The starting design is a 71-residue minibinder that lays its three helices against a mostly helical face of hemerythrin from Paramagnetospirillum kuznetsovii.

Target sequence: MQSIQWDPSFSVGIAKLDDDHKKLIQLINSLYEAWNLGKDGLVIGSLFDALQVYTDSHFQREEAVLLALEYDRMPQQQHAHACLVGALQNFRTRYLAGGQATKPTAEMNAFLRSWLLDHILTEDLMYRALLASPESLALFDPYRLDL

Starting binder sequence: KKRLEEIIAFFRQWQASTRAYDAFFQENGDDFDADENEREYDEFRQPARDEFFEKFDREERRDLLRELFRQ

Modelled complex:
Amino acid sequence: MQSIQWDPSFSVGIAKLDDDHKKLIQLINSLYEAWNLGKDGLVIGSLFDALQVYTDSHFQREEAVLLALEYDRMPQQQHAHACLVGALQNFRTRYLAGGQATKPTAEMNAFLRSWLLDHILTEDLMYRALLASPESLALFDPYRLDL
Amino acid sequence: KKRLEEIIAFFRQWQASTRAYDAFFQENGDDFDADENEREYDEFRQPARDEFFEKFDREERRDLLRELFRQ
């Protein structure tokens, strides 16, 4: 059992986006634990539902910020997001068909562990400098609550 | 309020086009091609991005962010 732990090096510099990543990590860990403990398919399905909904919400926030700041790697970022959404949907279809969870495998556990972390460490950290820029500060000016 | 709904709808539609494009390639089993991905962005999503900045001003774009961050 290899739960994902938040590390400050994962921070992208905006509190709301970091909280999104922390929440996604919590959902992934909950899904991992429930699956390996043999919880029924309704419990596993509910955790997948929450993960999918929150992932979509997080990507909306993230992509809106990057769009507003004219991020030059937007094509790469959006492609990575589409791949993550598709991979999660394919994973669910393969391993939770008809409301029944399959027995956990090493492949399934590796996917859950890497799904978010690889994205953060390869793609999200690339926009960190943009979020620290004067342009970002002007967008999130003194009237912003620590977004 | 009407403007906030307009910018949200615009953004979500723009975002959804990205999902449709990548789903097509995943479904057809094509290998990812970084140059093709950038060309698709320039041809189909970049014009909508330009319209976004022409149609909505800085304060309206900040309102979009505030709403999404509230959620």

The binder's first helix places Phe11 and Trp14 against target Leu67, while Gln15 and Arg19 engage the carboxylate of target Glu63. Its second helix also covers Leu67 and runs along the target from Glu70 to Gln78. From the third, Leu65 and Phe69 settle on a largely nonpolar patch around target Val65 and Phe140. All structures and binding effects described here are computed, not measured. Each mutant is made from, and compared with, the incumbent, the best design so far.

## Mutant 1: R45Y+F69Q+Q71Y

With R45Y+F69Q+Q71Y, predicted affinity decreases sharply. In the incumbent, Arg45 hydrogen-bonds to target Gln78, Gln71 is peripheral, and Phe69 lies among target side chains including Leu17, Val65 and Phe140. The mutant has no reliable modelled placement. A polar amide probably suits the Phe69 patch poorly, although the replacements cannot be judged separately.

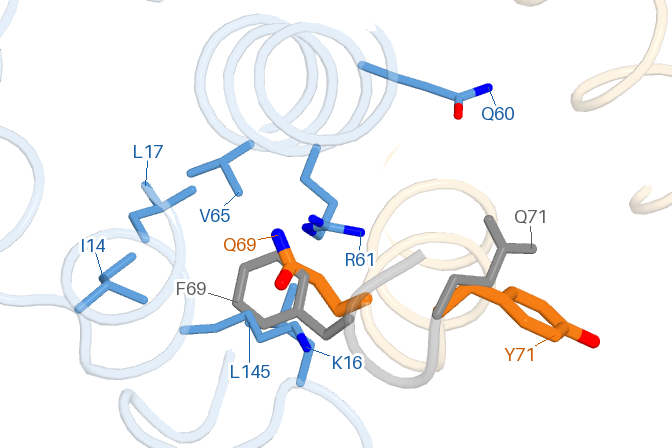
F69Q and Q71Y near target Lys16, Leu17, Arg61 and Val65, with old side chains gray, new ones orange and target residues blue. The close-ups each come from a single predicted structure, whose polar contacts are dashed; a bond that most other predictions lack is treated as absent in the text.

## Mutant 2: R19K+R45H

Predicted binding is much weaker for R19K+R45H. Binder Arg19 forms a salt bridge with target Glu63 and rests on Ala82; lysine does neither, only grazing Asp56. On the second helix, His45 gives up the hydrogen bond to target Gln78. Lysine retains the charge, so its failure to meet Glu63 may reflect shorter reach and different bonding geometry.

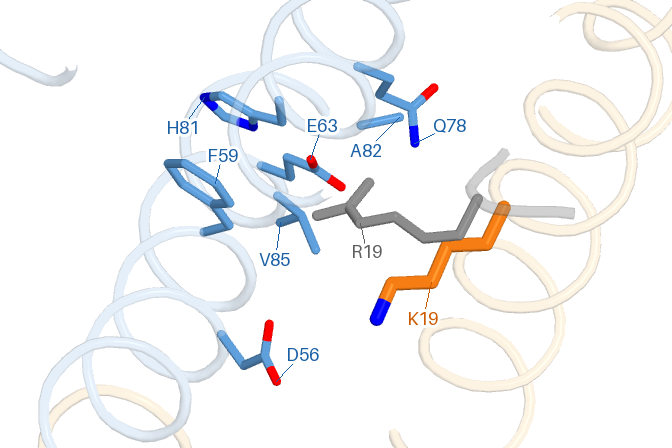
R19K with target Asp56, Glu63 and Ala82.

## Mutant 3: R49V+F69V

R49V+F69V greatly decreases predicted affinity. The incumbent's Arg49 lies across target Leu67 and pairs with Glu70, while its Phe69 spans the patch from target Leu17 to Phe140. Valine is too short to imitate either and has no charge. This is a plausible explanation, but the mutant's bound arrangement is uncertain.

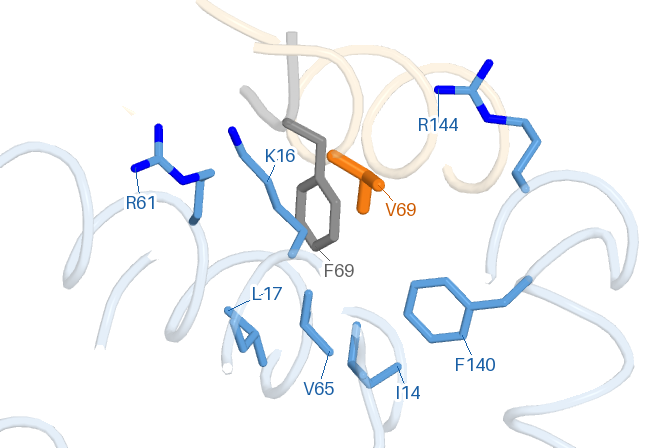
F69V among target Ile14, Leu17, Val65 and Phe140.

## Mutant 4: R58K+L65F

The pair R58K+L65F makes predicted binding far weaker. On the third helix, Arg58 only brushes the target, whereas Leu65 fits between target Ala64, Val65, Leu139 and Phe140. A rigid ring may crowd that space despite being suitably nonpolar, though no dependable complex emerges to show it.

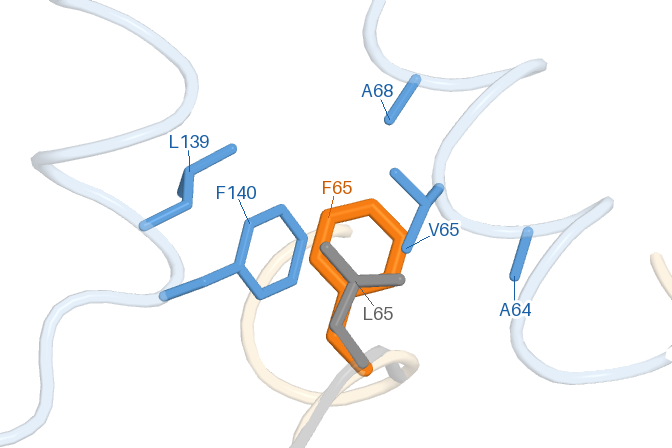
L65F against target Ala64, Val65, Leu139 and Phe140.

## Mutant 5: F11L+Q26R+L68I

Predicted affinity decreases steeply with F11L+Q26R+L68I. Binder Phe11 covers target Gln60, Glu63, Ala64 and Leu67; binder Leu68 leans on target Gln60 and Arg61, and Gln26 sits at the margin. The mutant cannot be placed with confidence. Leucine may offer too little surface in place of the ring, but the other replacements could contribute.

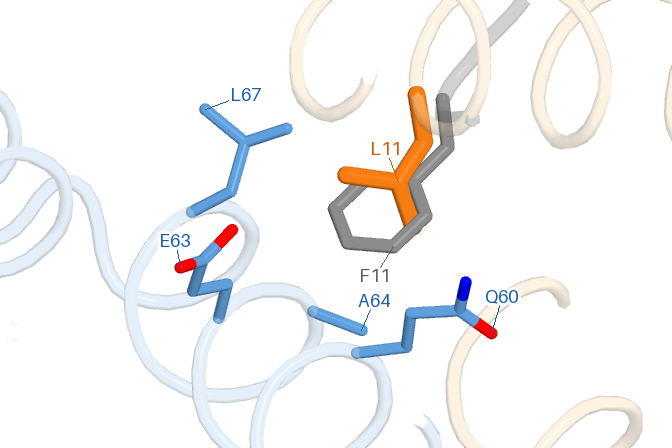
F11L facing target Gln60, Glu63, Ala64 and Leu67.

## Mutant 6: F11E+R12Y+R58Y

For F11E+R12Y+R58Y, predicted binding is much weaker. The binder loses the Phe11 ring and the Arg12 side chain that hydrogen-bonds to target Gln60, along with the peripheral Arg58. The new contacts are unresolved, but in the old arrangement Glu11 would bring negative charge close to target Glu63 and nonpolar Leu67, a likely mismatch with both.

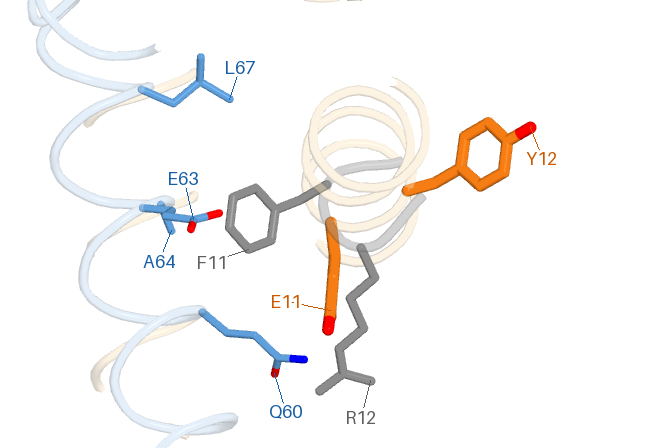
F11E and R12Y beside target Gln60, Glu63, Ala64 and Leu67.

## Mutant 7: R62Y+L64M+F69M

A large decrease in predicted affinity follows R62Y+L64M+F69M, all on the third helix. Binder Arg62 donates a hydrogen bond to the backbone of target Leu139, while Leu64 hardly reaches the target. Methionine keeps position 69 nonpolar but lacks a broad, flat face. Loss of either the ring or the arginine could matter; the model offers no trustworthy complex to distinguish them.

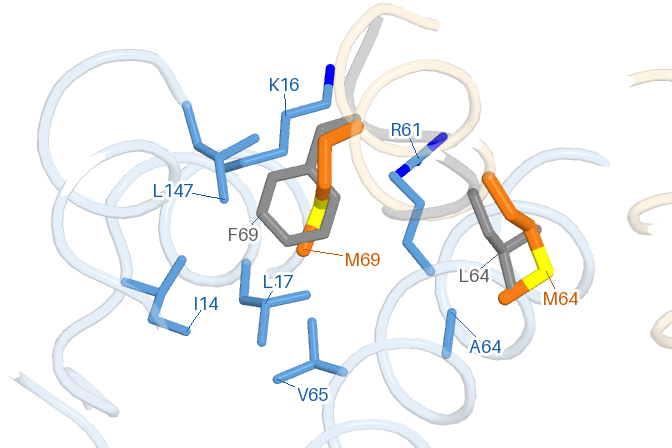
F69M and L64M near target Leu17, Arg61, Ala64 and Val65.

## Mutant 8: R12K+Q15K

R12K+Q15K gives weaker predicted binding. Binder Lys12 loses arginine's hydrogen bond to target Gln60. Lys15 makes a salt bridge with target Glu63, replacing glutamine's hydrogen bonds to that residue and the Phe59 backbone. Meanwhile binder Arg19 releases target Glu63 and Ala82, suggesting that the new salt bridge merely displaces an existing one. The starting design remains the incumbent.

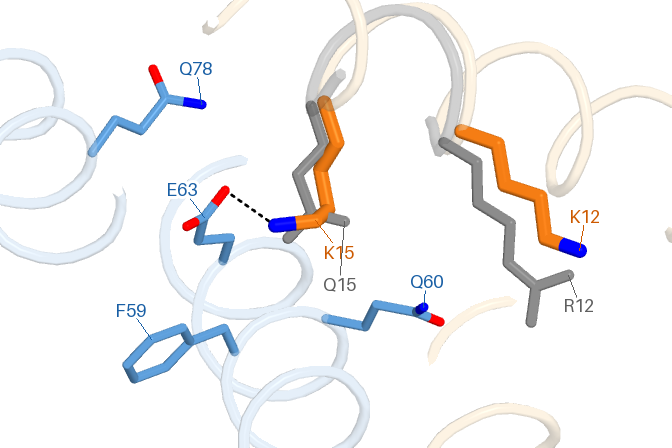
Q15K and R12K with target Phe59, Gln60 and Glu63.

## Mutant 9: W14F+Q15R+R19Y

Predicted affinity increases with W14F+Q15R+R19Y. On the first helix, Arg15 forms salt bridges with both Asp56 and Glu63 of the target and still lies along Gln60. Tyr19 exchanges arginine's salt bridge for a hydrogen bond to Glu63, packing against it and target Ala82. The smaller Phe14 keeps target Leu67 but lets go of Met74 and Gln78.

An arginine spanning both carboxylates, with a neutral donor beside it, plausibly suits this acidic patch better than competing cations, although no replacement is tested alone. All three pass into the new incumbent.

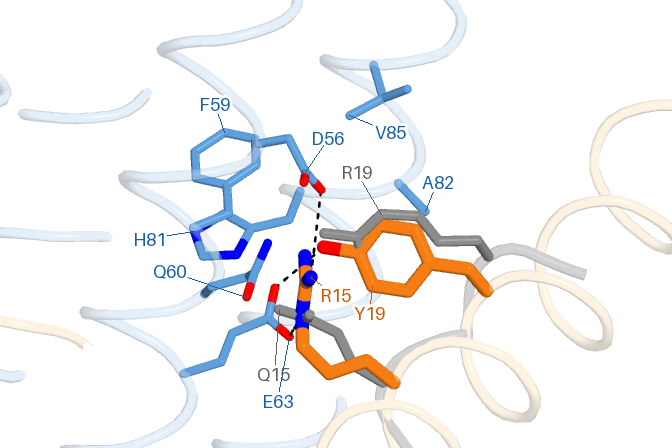
R19Y and Q15R with target Asp56, Gln60, Glu63 and Ala82.

## Mutant 10: F11W+L68Q

With F11W+L68Q, predicted binding becomes far weaker. Binder Trp11 touches the same target residues as phenylalanine, and Gln68 hydrogen-bonds to target Gln60 in place of leucine's backbone bond to target Arg61. Nearby, binder Phe14 leaves target Leu67, and Arg15 no longer packs against Glu63. The larger indole may disturb its neighbours, though these shifts hardly explain so large an effect.

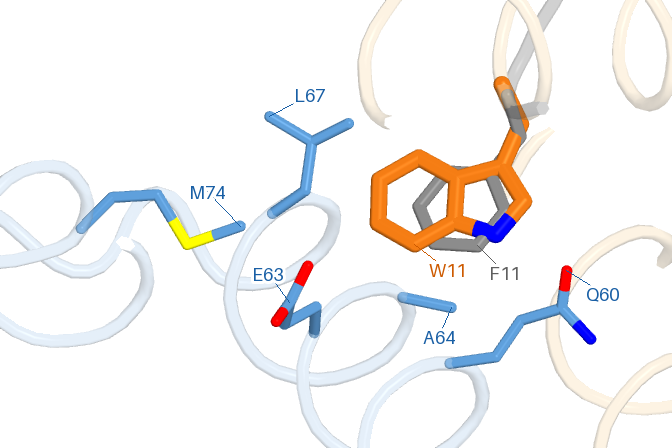
F11W beside target Gln60, Glu63, Ala64 and Leu67.

## Mutant 11: F11I+R62F

F11I+R62F decreases predicted affinity severely. The incumbent's Arg62 hydrogen-bonds to the backbone of target Ala138 and Leu139, which a phenyl group cannot do. At position 11, branched isoleucine replaces the flat ring over target Ala64 and Leu67. Either change might explain why no convincing binding mode is found.

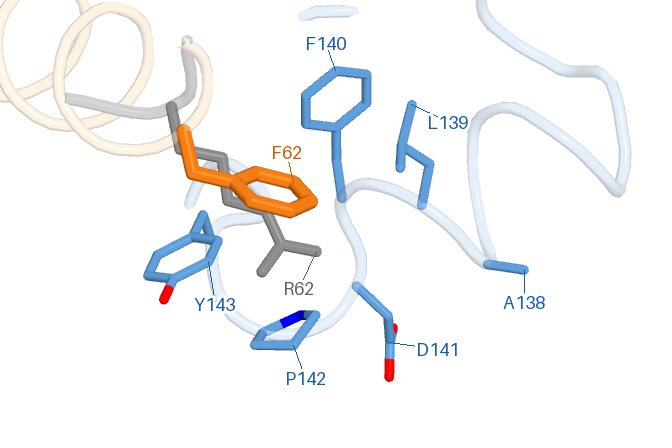
R62F near target Ala138, Leu139 and Phe140.

## Mutant 12: R45N+R58K

Predicted affinity is essentially unchanged by R45N+R58K. Binder Arg45 has no lasting contact in this incumbent, whereas Asn45 meets target Pro75 and hydrogen-bonds to Gln78. Lys58 loses arginine's bond to the backbone of target Ala138, so gain and loss may cancel. The incumbent stays. Tolerance of R58K here points to L65F as the likelier problem in mutant 4.

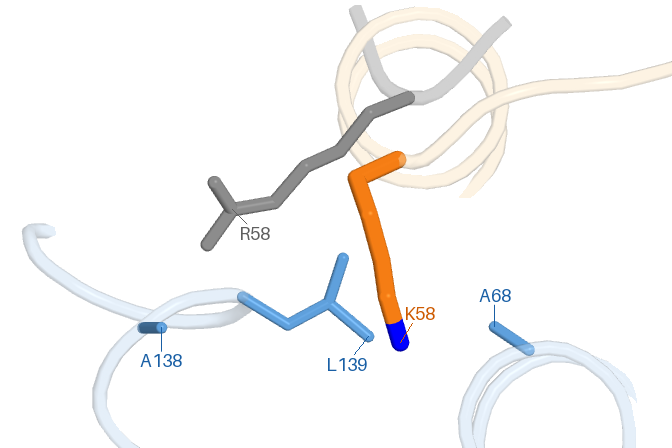
R58K with target Ala68, Ala138 and Leu139.

## Mutant 13: F32Y+F52Y+R66K

F32Y+F52Y+R66K weakens predicted binding. The binder's new tyrosines keep the old partners, Tyr32 in the loop on target His79 and Tyr52 on target Leu67. Lys66 retains target Leu145 but loses Tyr143. Binder Asp22 also stops packing against His79, and Arg62 loses its bond to target Ala138. Small losses may accumulate, but none stands out as the cause.

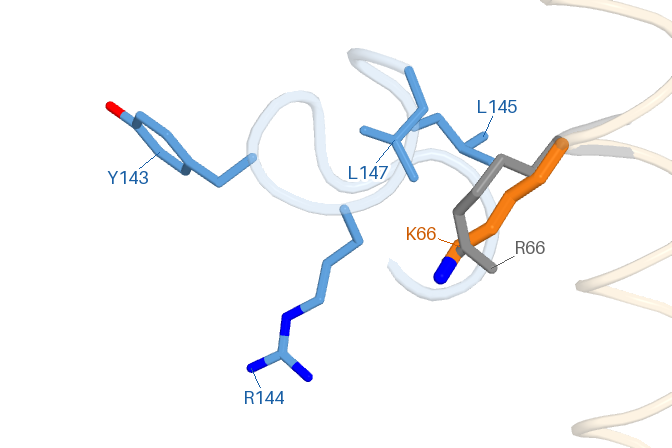
R66K alongside target Tyr143 and Leu145.

## Mutant 14: R45S+F53H

Predicted binding is stronger with R45S+F53H. Binder Phe53 rests on target Ala68 and Glu70; histidine keeps the Glu70 contact and adds a hydrogen bond to the backbone of target Leu67. Ser45, replacing an unengaged arginine, only skims target Pro75, but neighbouring binder Arg49 now lies on Met74 and Pro75. Some contacts lapse elsewhere, including binder Phe32 with target His79.

A ring that can hydrogen-bond may suit this polar spot near a target helix end, and serine may make room for Arg49. Their contributions are not separated, and both join the incumbent.

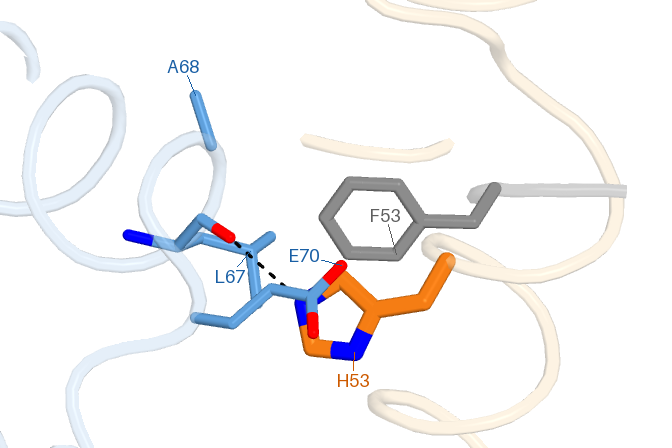
F53H facing target Leu67, Ala68 and Glu70.

## Mutant 15: T18A+L68I

T18A+L68I leaves predicted binding about the same. Binder Ala18 touches target Gln78 as threonine does. Ile68 sits closer than leucine to target Gln60, Arg61 and Ala64, but binder Glu38 loses its hydrogen bond to target Gln76. The incumbent is retained. Since L68I is tolerated here, it seems a less likely cause of the result in mutant 5.

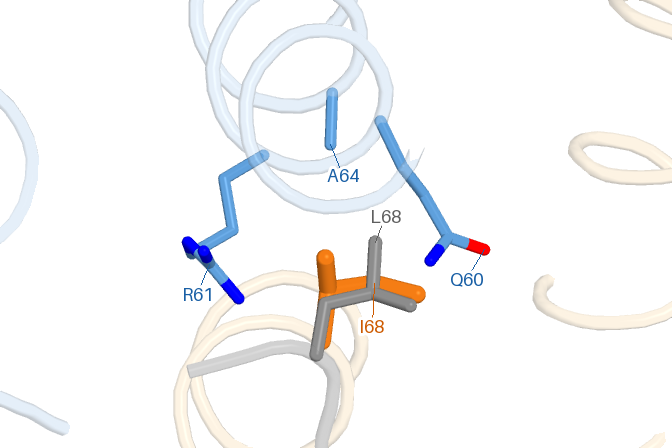
L68I beside target Gln60, Arg61 and Ala64.

## Mutant 16: R15F+R62K+F69R

With R15F+R62K+F69R, predicted affinity decreases greatly. Binder Phe15 cannot form arginine's salt bridges to target Asp56 and Glu63. Arg69 would bring charge to target Leu17 and Val65, beside the target's positive Lys16 and Arg61. Binder position 62 is by now marginal, so the other replacements are the likelier causes, though the mutant's own placement is unreliable.

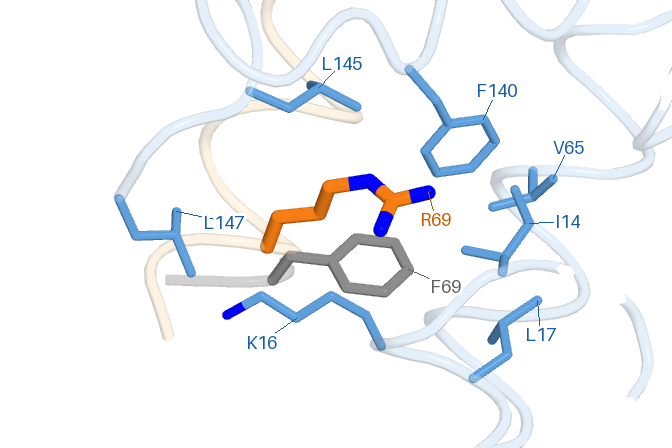
F69R, with the mutant laid onto the incumbent's pose, near target Lys16, Leu17, Val65 and Phe140.

## What the target asks of a binder

The best design is mutant 14, which carries W14F+Q15R+R19Y+R45S+F53H. Its predicted binding is stronger than that of the start, and its interface is modelled with confidence.

Final binder sequence: KKRLEEIIAFFRQFRASTYAYDAFFQENGDDFDADENEREYDEFSQPARDEFHEKFDREERRDLLRELFRQ

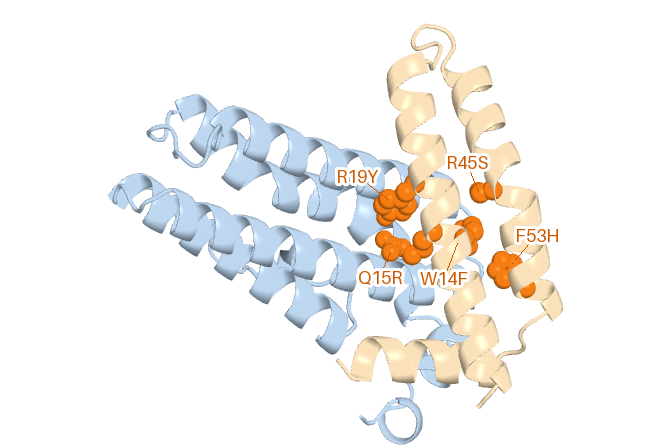
The final complex, with the target pale blue, the binder pale orange and side chains that differ from the start as orange spheres.

The predictions favor closely fitted nonpolar side chains: binder Phe11 over target Ala64 and Leu67, Leu65 against target Val65 and Phe140, and Phe69 against target Leu17 and Val65. Every mutant altering one of these has far weaker predicted binding, whether the substitute is smaller, larger or polar, although each also carries other replacements.

Around them, the predictions favor hydrogen-bond donors with the appropriate reach: arginine at binder position 15 between target Asp56 and Glu63, tyrosine at 19 beside Glu63, and histidine at 53 by the target's Leu67 backbone. These come as parts of combinations, with phenylalanine at 14 and serine at 45. Binder positions 18, 45, 58 and 68 accept some variation. The changes to avoid, on this computed evidence, are reshaping the nonpolar anchors, placing like charges together, and assuming that lysine can do arginine's work on the first helix.